# Designing a minibinder for a gamma-butyrobetaine hydroxylase-like domain

The target is the gamma-butyrobetaine hydroxylase-like N-terminal domain-containing protein from Betaproteobacteria.

Target sequence: MPNDFAPAEIRQLPASGALEIKWNDGLVSHLKDAELRRACRCTTCRQLTDKMLPIPCPEAISILSIVPVGSYAIQISFNDGHDRGIFPWEYLRQLGGGK

Starting binder sequence: SRRRRRRRYRRLIRELRRYLRKGYISDEELLRLARSIFGNNAEIIRVGKDAMLIVYHSDGSISFFLLSMKSNALRFLIRSLKRMIKNL

Structure prediction before any mutation:
């Protein structure tokens, strides 16, 4: 039996600025666009984290598009031009439900 | 609306069960399924051996379904969809 977390449905909710993920084990995660933007692990964002600096998040941040990356992640583009953030299912699960 | 989304998810479950019994679903059958339920408001993107069904809803929200072609993964997806309908 598979032990990997995978989404059954990812729902983008532009009106509330959030992503709702219904996982294959029944858990539901609700992640705000700003939470996802602050959690970006692209090269630029990791450089800020390495310097102990906060990742910038404009007040009106929103998700522009979501595309799959393999069968294990999504790439999220934000309206501030930041478009290199890759979010694996494991990471999305951690953000929404773990810590 | 929630009632319309519930009906479409029930149709999706019915069709996925049919393919689970057959043990396979081709790309052509998957596209036909998506169009029969969601019309022109659906896209299919191939992701390796899996697919992603993208559904654009009238309220501006967008659903992304990861469709694994393995029979166990389809069974888990069907179970998840049943739970989503129950909570709508």
């Amino acid at each position: 039996m598979p032990n990997d977390f995978a989404p059954a449905e990812i729902r983008q909710l532009p009106a509330s600025g959030a992503l709702e993920i219904k996982w294959n084990d029944g858990l539901v995660s609700h992640l705000k666009d700003a939470e996802l933007r602050r959690a970006c692990r692209c090269t630029t964002c990791r450089q800020l984290t390495d310097k102990m600096l906060p990742i910038p998040c404009p007040e009106a941040i929103s998700i522009l598009s979501i595309v799959p990356v393999g069968s294990y992640a999504i790439q999220i583009s934000f309206n501030d031009g930041h478009d290199r953030g890759i979010f694996p299912w494991e990471y999305l699960r951690q953000l929404g439900g773990g810590k | 609306s929630r009632r319309r989304r519930r009906r479409r998810y029930r149709r999706l479950i019915r069709e996925l069960r049919r393919y689970l019994r057959k043990g396979y679903i081709s790309d052509e059958e998957l596209l036909r399924l998506a169009r029969s339920i969601f019309g022109n408001n659906a896209e299919i993107i191939r992701v390796g051996k899996d697919a992603m069904l993208i559904v654009y809803h009238s309220d501006g929200s967008i659903s992304f379904f990861l469709l694994s072609m393995k029979s166990n993964a389809l069974r888990f997806l069907i179970r998840s969809l049943k739970r989503m309908i129950k909570n709508l």

Nothing here was measured, and every structure and outcome is a computed prediction.

## The binder's third strand and third helix

Q: How does the starting binder respond to I62Y in its third strand together with M84Y in its third helix?

A: It is predicted to bind far worse. Binder I62 makes a backbone hydrogen bond with target Q12 and packs against it, while binder M84 lies against target E9 and K22. With both tyrosines, the complex cannot be modelled reliably. A bulky ring may crowd either site, but the edits cannot be judged separately. The starting design remains the running best.

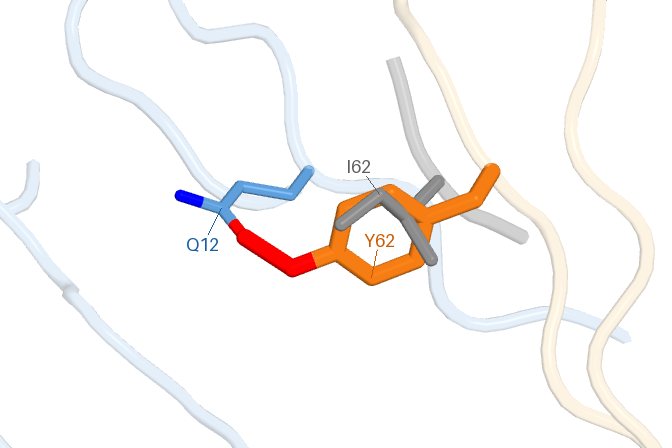
Binder edit I62Y beside target Q12, with the old side chain in gray, the new one in orange and target residues in blue. Throughout, dashed lines are the polar contacts of just the one model drawn; the text goes by what most predictions agree on, which may be fewer bonds.

Q: What happens with F64R, in the binder's third strand?

A: Predicted affinity stays about level. Like the phenylalanine, R64 hydrogen bonds backbone to backbone with target I10 and packs against target I10 and I66. It adds a hydrogen bond to target Q12, while binder V47 loses contact with target S71. Arginine's long hydrocarbon stem can probably stand in for the ring, leaving its charged tip free to find a polar partner. The edit is not kept.

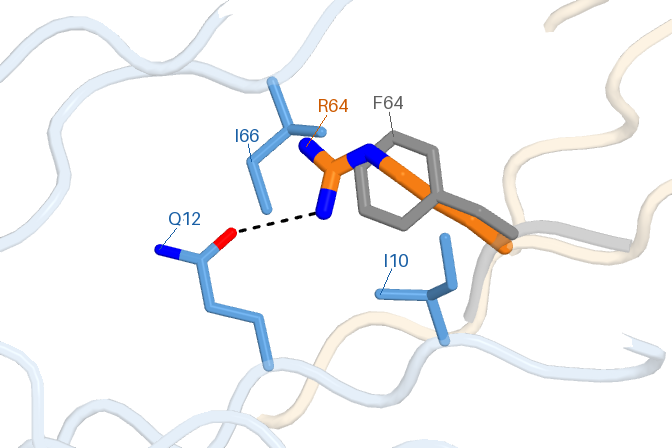
Binder edit F64R with target I10, Q12 and I66.

Q: How does a variant combining S63L in the third strand with M84Q in the third helix fare?

A: The result is a predicted loss, and the binder sits in a different pose. Binder S63 hydrogen bonds to target E9, whereas leucine has no hydroxyl and can only pack against it. Q84 merely grazes target A8 and E9, in place of methionine's packing on target E9 and K22. Either change could contribute, and both are dropped.

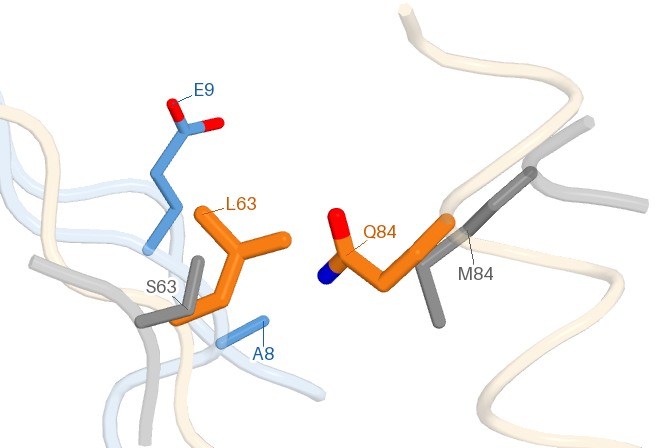
Binder edits S63L and M84Q with target A8 and E9.

Q: What is the effect of F76V, in the binder's third helix?

A: There is no appreciable predicted change. Binder F76 only brushes target N24, and the smaller valine packs against that same residue. The aromatic ring seems to contribute little at this edge of the interface, and the closer contact brings no evident benefit. The running best keeps F76.

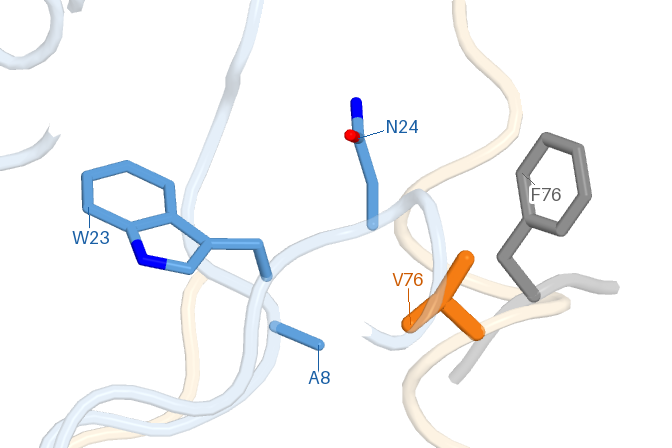
Binder edit F76V with target A8, W23 and N24.

Q: Back in the third strand, what does F64L do?

A: Predicted affinity falls sharply. Binder F64 spans target I10 and I66, but with leucine there is no trustworthy pose from which to read new contacts. Leucine is hydrophobic yet is rejected where arginine is tolerated, so hydrophobicity alone cannot be the requirement. One inference is that the site needs reach, which a shorter, branched side chain lacks.

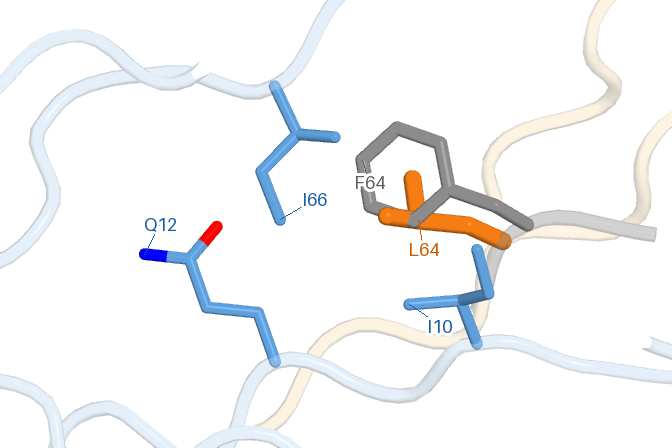
Binder edit F64L with target I10, Q12 and I66.

## The binder's first and third strands

Q: How does V47Y, in the binder's first strand, compare with the running best?

A: The variant is predicted to bind about as well. Binder V47 rests on target P68, G70 and S71, where a strand runs into a loop. Tyrosine keeps the packing on target P68 and G70 but not on S71. This patch appears open enough to accept a large ring without rewarding it, so valine stays.

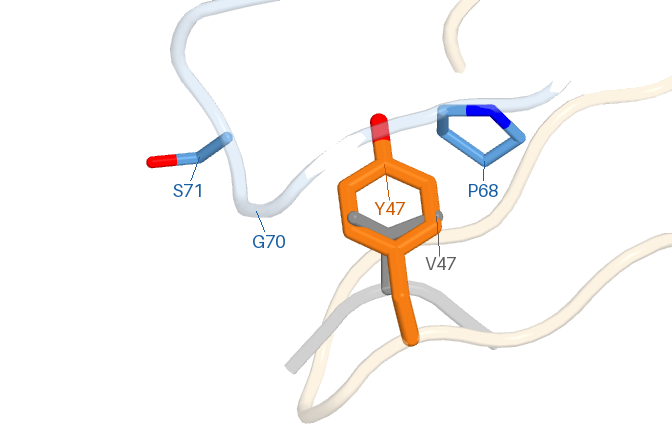
Binder edit V47Y with target P68, G70 and S71.

Q: What follows from G60A, at the start of the binder's third strand?

A: Predicted affinity decreases, and the pose changes. Binder G60 has only a faint contact with target P14, and A60 has similarly faint ones with target I10 and Q12, so the contacts explain little. Glycine can adopt backbone angles that are costly for alanine, and that freedom may matter where the chain turns into the strand. G60 is retained.

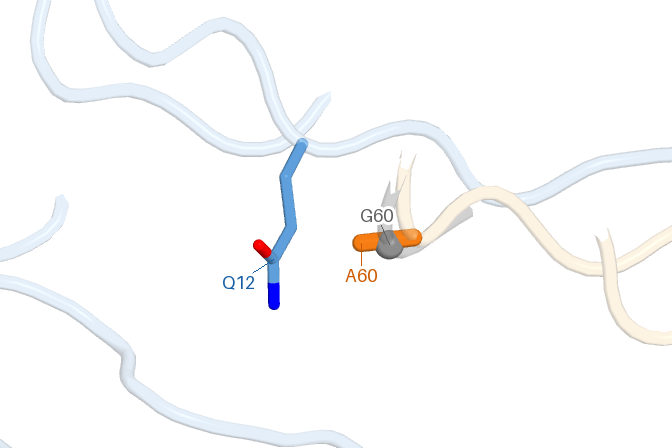
Binder edit G60A near target Q12.

Q: What does the binder edit S63D do to the complex?

A: It brings a large predicted loss. The serine hydroxyl hydrogen bonds to target E9, and with aspartate the model finds no dependable placement for the binder. Aspartate is small and polar too, but it is normally charged and unable to donate that bond. It would also face the negative charge of the target's glutamate, making repulsion a plausible added cost. The edit is discarded.

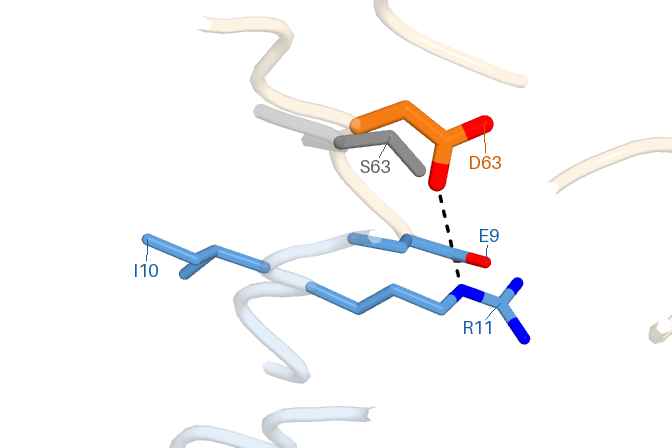
Binder edit S63D with target E9, I10 and R11.

Q: And what about S63L by itself?

A: This variant is predicted to bind much worse, with no well-defined pose. Leucine carries no charge, so repulsion cannot be the whole story at this position. What leucine and aspartate share is greater size than serine and no hydroxyl to offer target E9. The contacts do not explain why the predicted loss is milder when M84Q accompanies this edit. Serine stays.

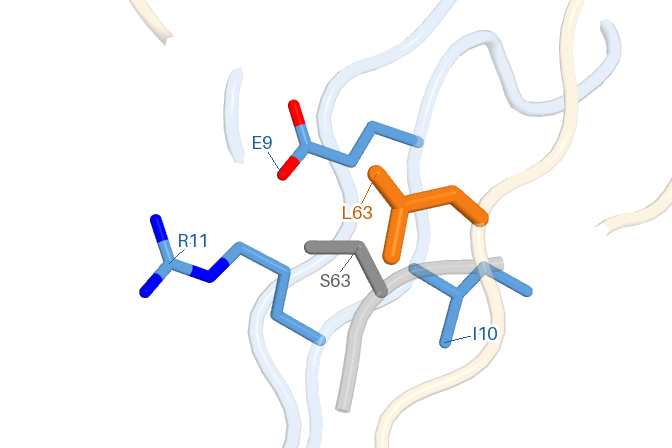
Binder edit S63L with target E9, I10 and R11.

Q: What comes of editing two neighbors in the third strand, with S63F and F64V?

A: Predicted affinity drops steeply, and the binder's position becomes uncertain. Phenylalanine replaces the hydroxyl that bonds to target E9, while the short valine replaces the ring that covers target I10 and I66. Both changes fit the earlier inferences about these positions, although this variant cannot apportion the loss. Neither is carried forward.

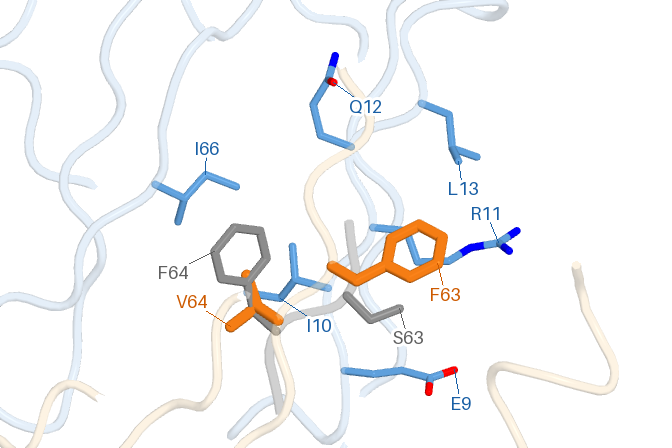
Binder edits S63F and F64V with target E9, I10, R11, Q12, L13 and I66.

Q: How does F64L behave when paired with S61Q, earlier in the same binder strand?

A: The pair gives a large predicted loss. In the running best, binder S61 hydrogen bonds to target R11 and binder F64 packs on target I10 and I66, but the variant yields no credible complex. F64L alone already has this effect, so glutamine evidently does not compensate for it. Whether S61Q would be tolerated alone is unknown, and the starting design remains the running best.

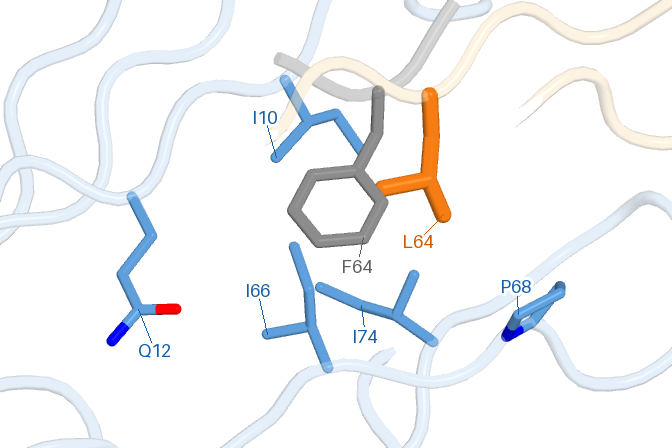
Binder edit F64L with target I10, Q12, I66, P68 and I74.

Q: What is the outcome of I45Q in the binder's first strand, combined with M69F in the loop after its third strand?

A: Predicted affinity rises, and this variant becomes the running best. Binder I45 packs on target P68, whereas Q45 only skims target I66, V67 and P68. Neither methionine nor phenylalanine at binder position 69 holds a steady contact with the target.

Elsewhere, binder L66 gains packing on target S71, and binder V47 lets go of target G70 and S71. The benefit may come from this small rearrangement, since the edited side chains offer no direct explanation. Neither edit can be credited alone, and both are carried forward.

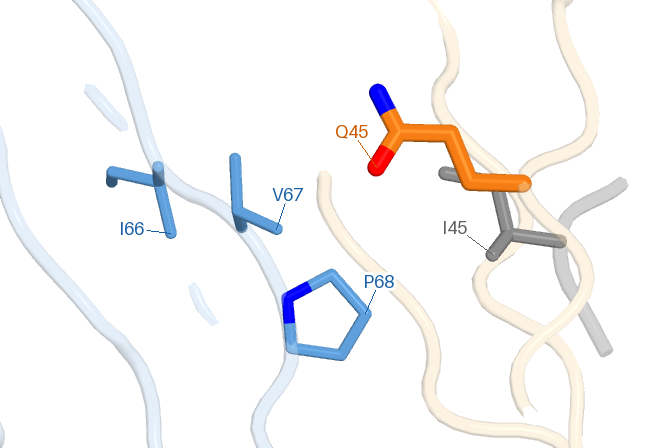
Binder edit I45Q with target I66, V67 and P68.

Q: On this new background, what does F64D do?

A: The binder is predicted to bind far worse, and its pose shifts. Binder position 64 leaves target I10 and I66. The aspartate instead packs on target C42, hydrogen bonds to target T43 and forms a salt bridge with target R84. Binder I62 also loses its packing on target Q12, and binder Y9 loses a hydrogen bond to target E9.

A short, charged side chain probably cannot cover the two isoleucines. The new polar contacts look attractive in isolation, yet they accompany a poorer prediction, and F64 stays.

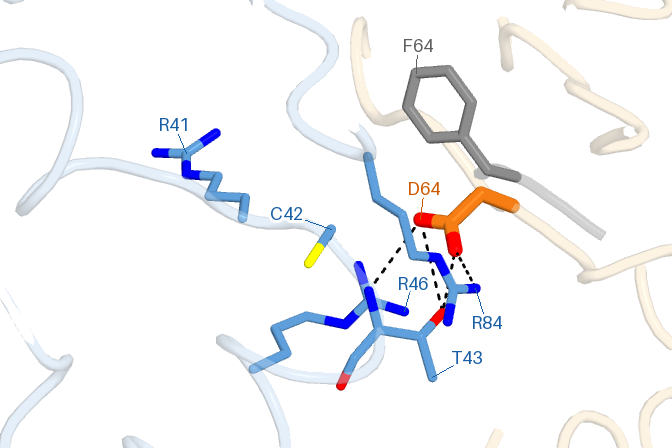
Binder edit F64D with target R41, C42, T43, R46 and R84.

## The binder's first helix

Q: What is the effect of L12I, in the binder's first helix?

A: It is a predicted gain, and the variant becomes the running best. Neither leucine nor isoleucine makes steady contact with the target, but the pose shifts. Binder V47 moves from target P68 to target V67, while binder D50 gains packing on target P68 and a hydrogen bond to the backbone of target G70.

Binder R5 also ceases to sit near the like charge of target R11, although binder Y9 loses its hydrogen bond to target E9. Isoleucine branches closer to the backbone than leucine, so it may alter packing within the binder and thereby its seating on the target. L12I joins I45Q and M69F.

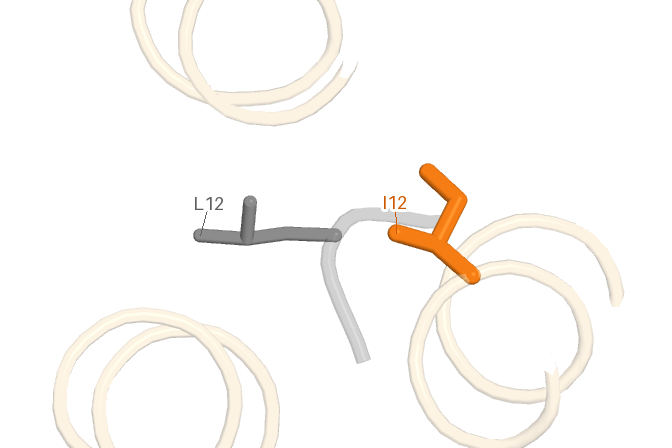
Binder edit L12I, with no target residue near enough to be drawn.

## The binder's central strands and adjoining loop

Q: How does the running best respond to S68H in the loop after its third strand, plus N72M in its third helix?

A: Predicted affinity is essentially unchanged. Binder S68 scarcely reaches target S71, whereas histidine packs on target G70 and S71. Binder N72 hydrogen bonds to the backbone of target P7 and packs on target A8. Methionine gives up that bond and packs on target A8 and N24, while binder L66 loses contact with target P7. The gains and losses may cancel, and neither edit is adopted.

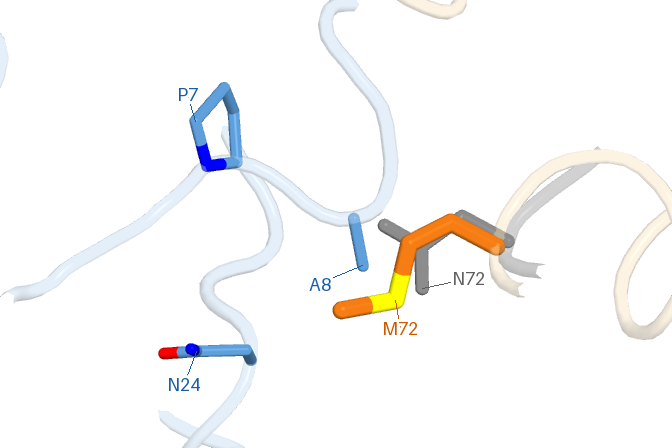
Binder edit N72M with target P7, A8 and N24.

Q: What happens when the binder's third strand receives I62A?

A: The variant is predicted to bind about equally well. Alanine loses the side-chain packing on target Q12 but preserves the backbone hydrogen bond to it. Nearby, binder D59 gains a salt bridge with target R11, and binder S61 packs on target L13. The backbone pairing seems to matter more than the isoleucine side chain, though the added contacts may mask a cost. The running best keeps I62.

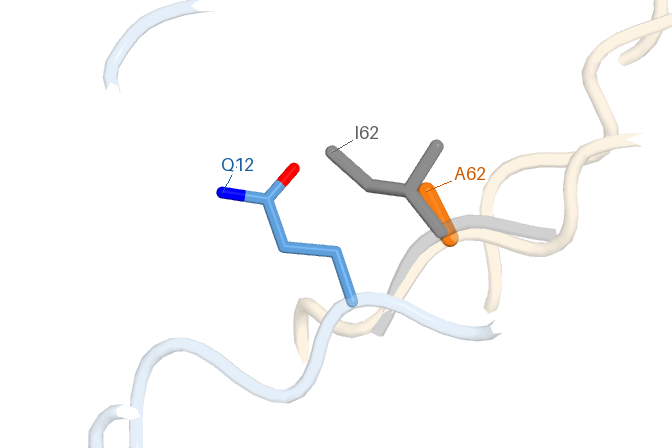
Binder edit I62A beside target Q12.

Q: What does D50G, in the binder's second strand, change?

A: Predicted affinity holds roughly steady. Aspartate packs on target P68 and G70 and hydrogen bonds to the backbone of target G70, whereas glycine makes only glancing contact with them. Binder Q45 now packs on target V67, and binder V47 on target P68. Meanwhile, binder F69 loses target S71 and binder N72 loses its bond to target P7.

The neighboring side chains appear able to compensate, which suggests that the aspartate's hydrogen bond is dispensable. The edit is not kept.

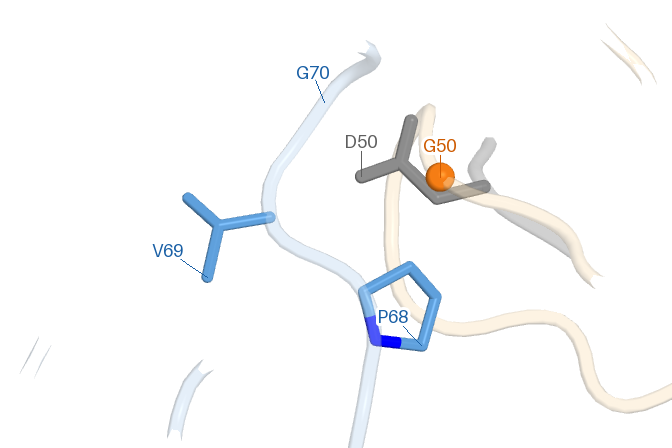
Binder edit D50G with target P68, V69 and G70.

## The whole interface

The best design overall carries L12I, I45Q and M69F. It is predicted to bind far better than the starting design, and its interface is modelled with confidence.

Final binder sequence: SRRRRRRRYRRIIRELRRYLRKGYISDEELLRLARSIFGNNAEIQRVGKDAMLIVYHSDGSISFFLLSFKSNALRFLIRSLKRMIKNL

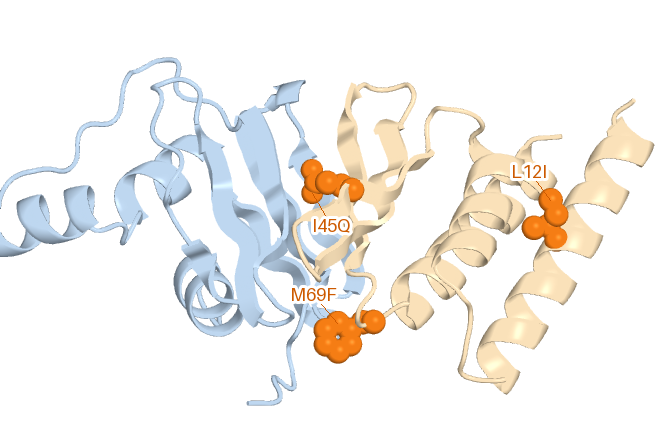
The final complex, with the target in pale blue, the binder in pale orange and the side chains that differ from the start as orange spheres.

The predictions favor a binder strand paired with the target strand that runs from A8 to L13. Binder I62 and F64 supply backbone hydrogen bonds to target Q12 and I10. Position 64 appears to need a side chain long enough to cover target I10 and I66: phenylalanine serves and arginine is tolerated. Position 63 favors a small hydroxyl directed at target E9, while position 62 accepts either isoleucine or alanine. Binder S61 and H57 meet target R11, and binder F65 packs on target E9, though none of these is tested alone.

Around that strand, binder V47, D50 and M52 cover the target stretch from I66 to G70. Binder L66 packs on target P7 and W89, binder F69 on target A6 and S71, and binder N72 engages target P7 and A8. These margins look more forgiving, with substitutions at binder positions 47, 50 and 76, and at 68 and 72 together, making little predicted difference.

The predictions argue against leucine or aspartate at binder positions 63 and 64, alanine in place of binder G60, and tyrosines at 62 and 84 together. They favor leaving the central strand's chemistry intact and adjusting the residues around it, including those away from the target that may influence how the binder sits.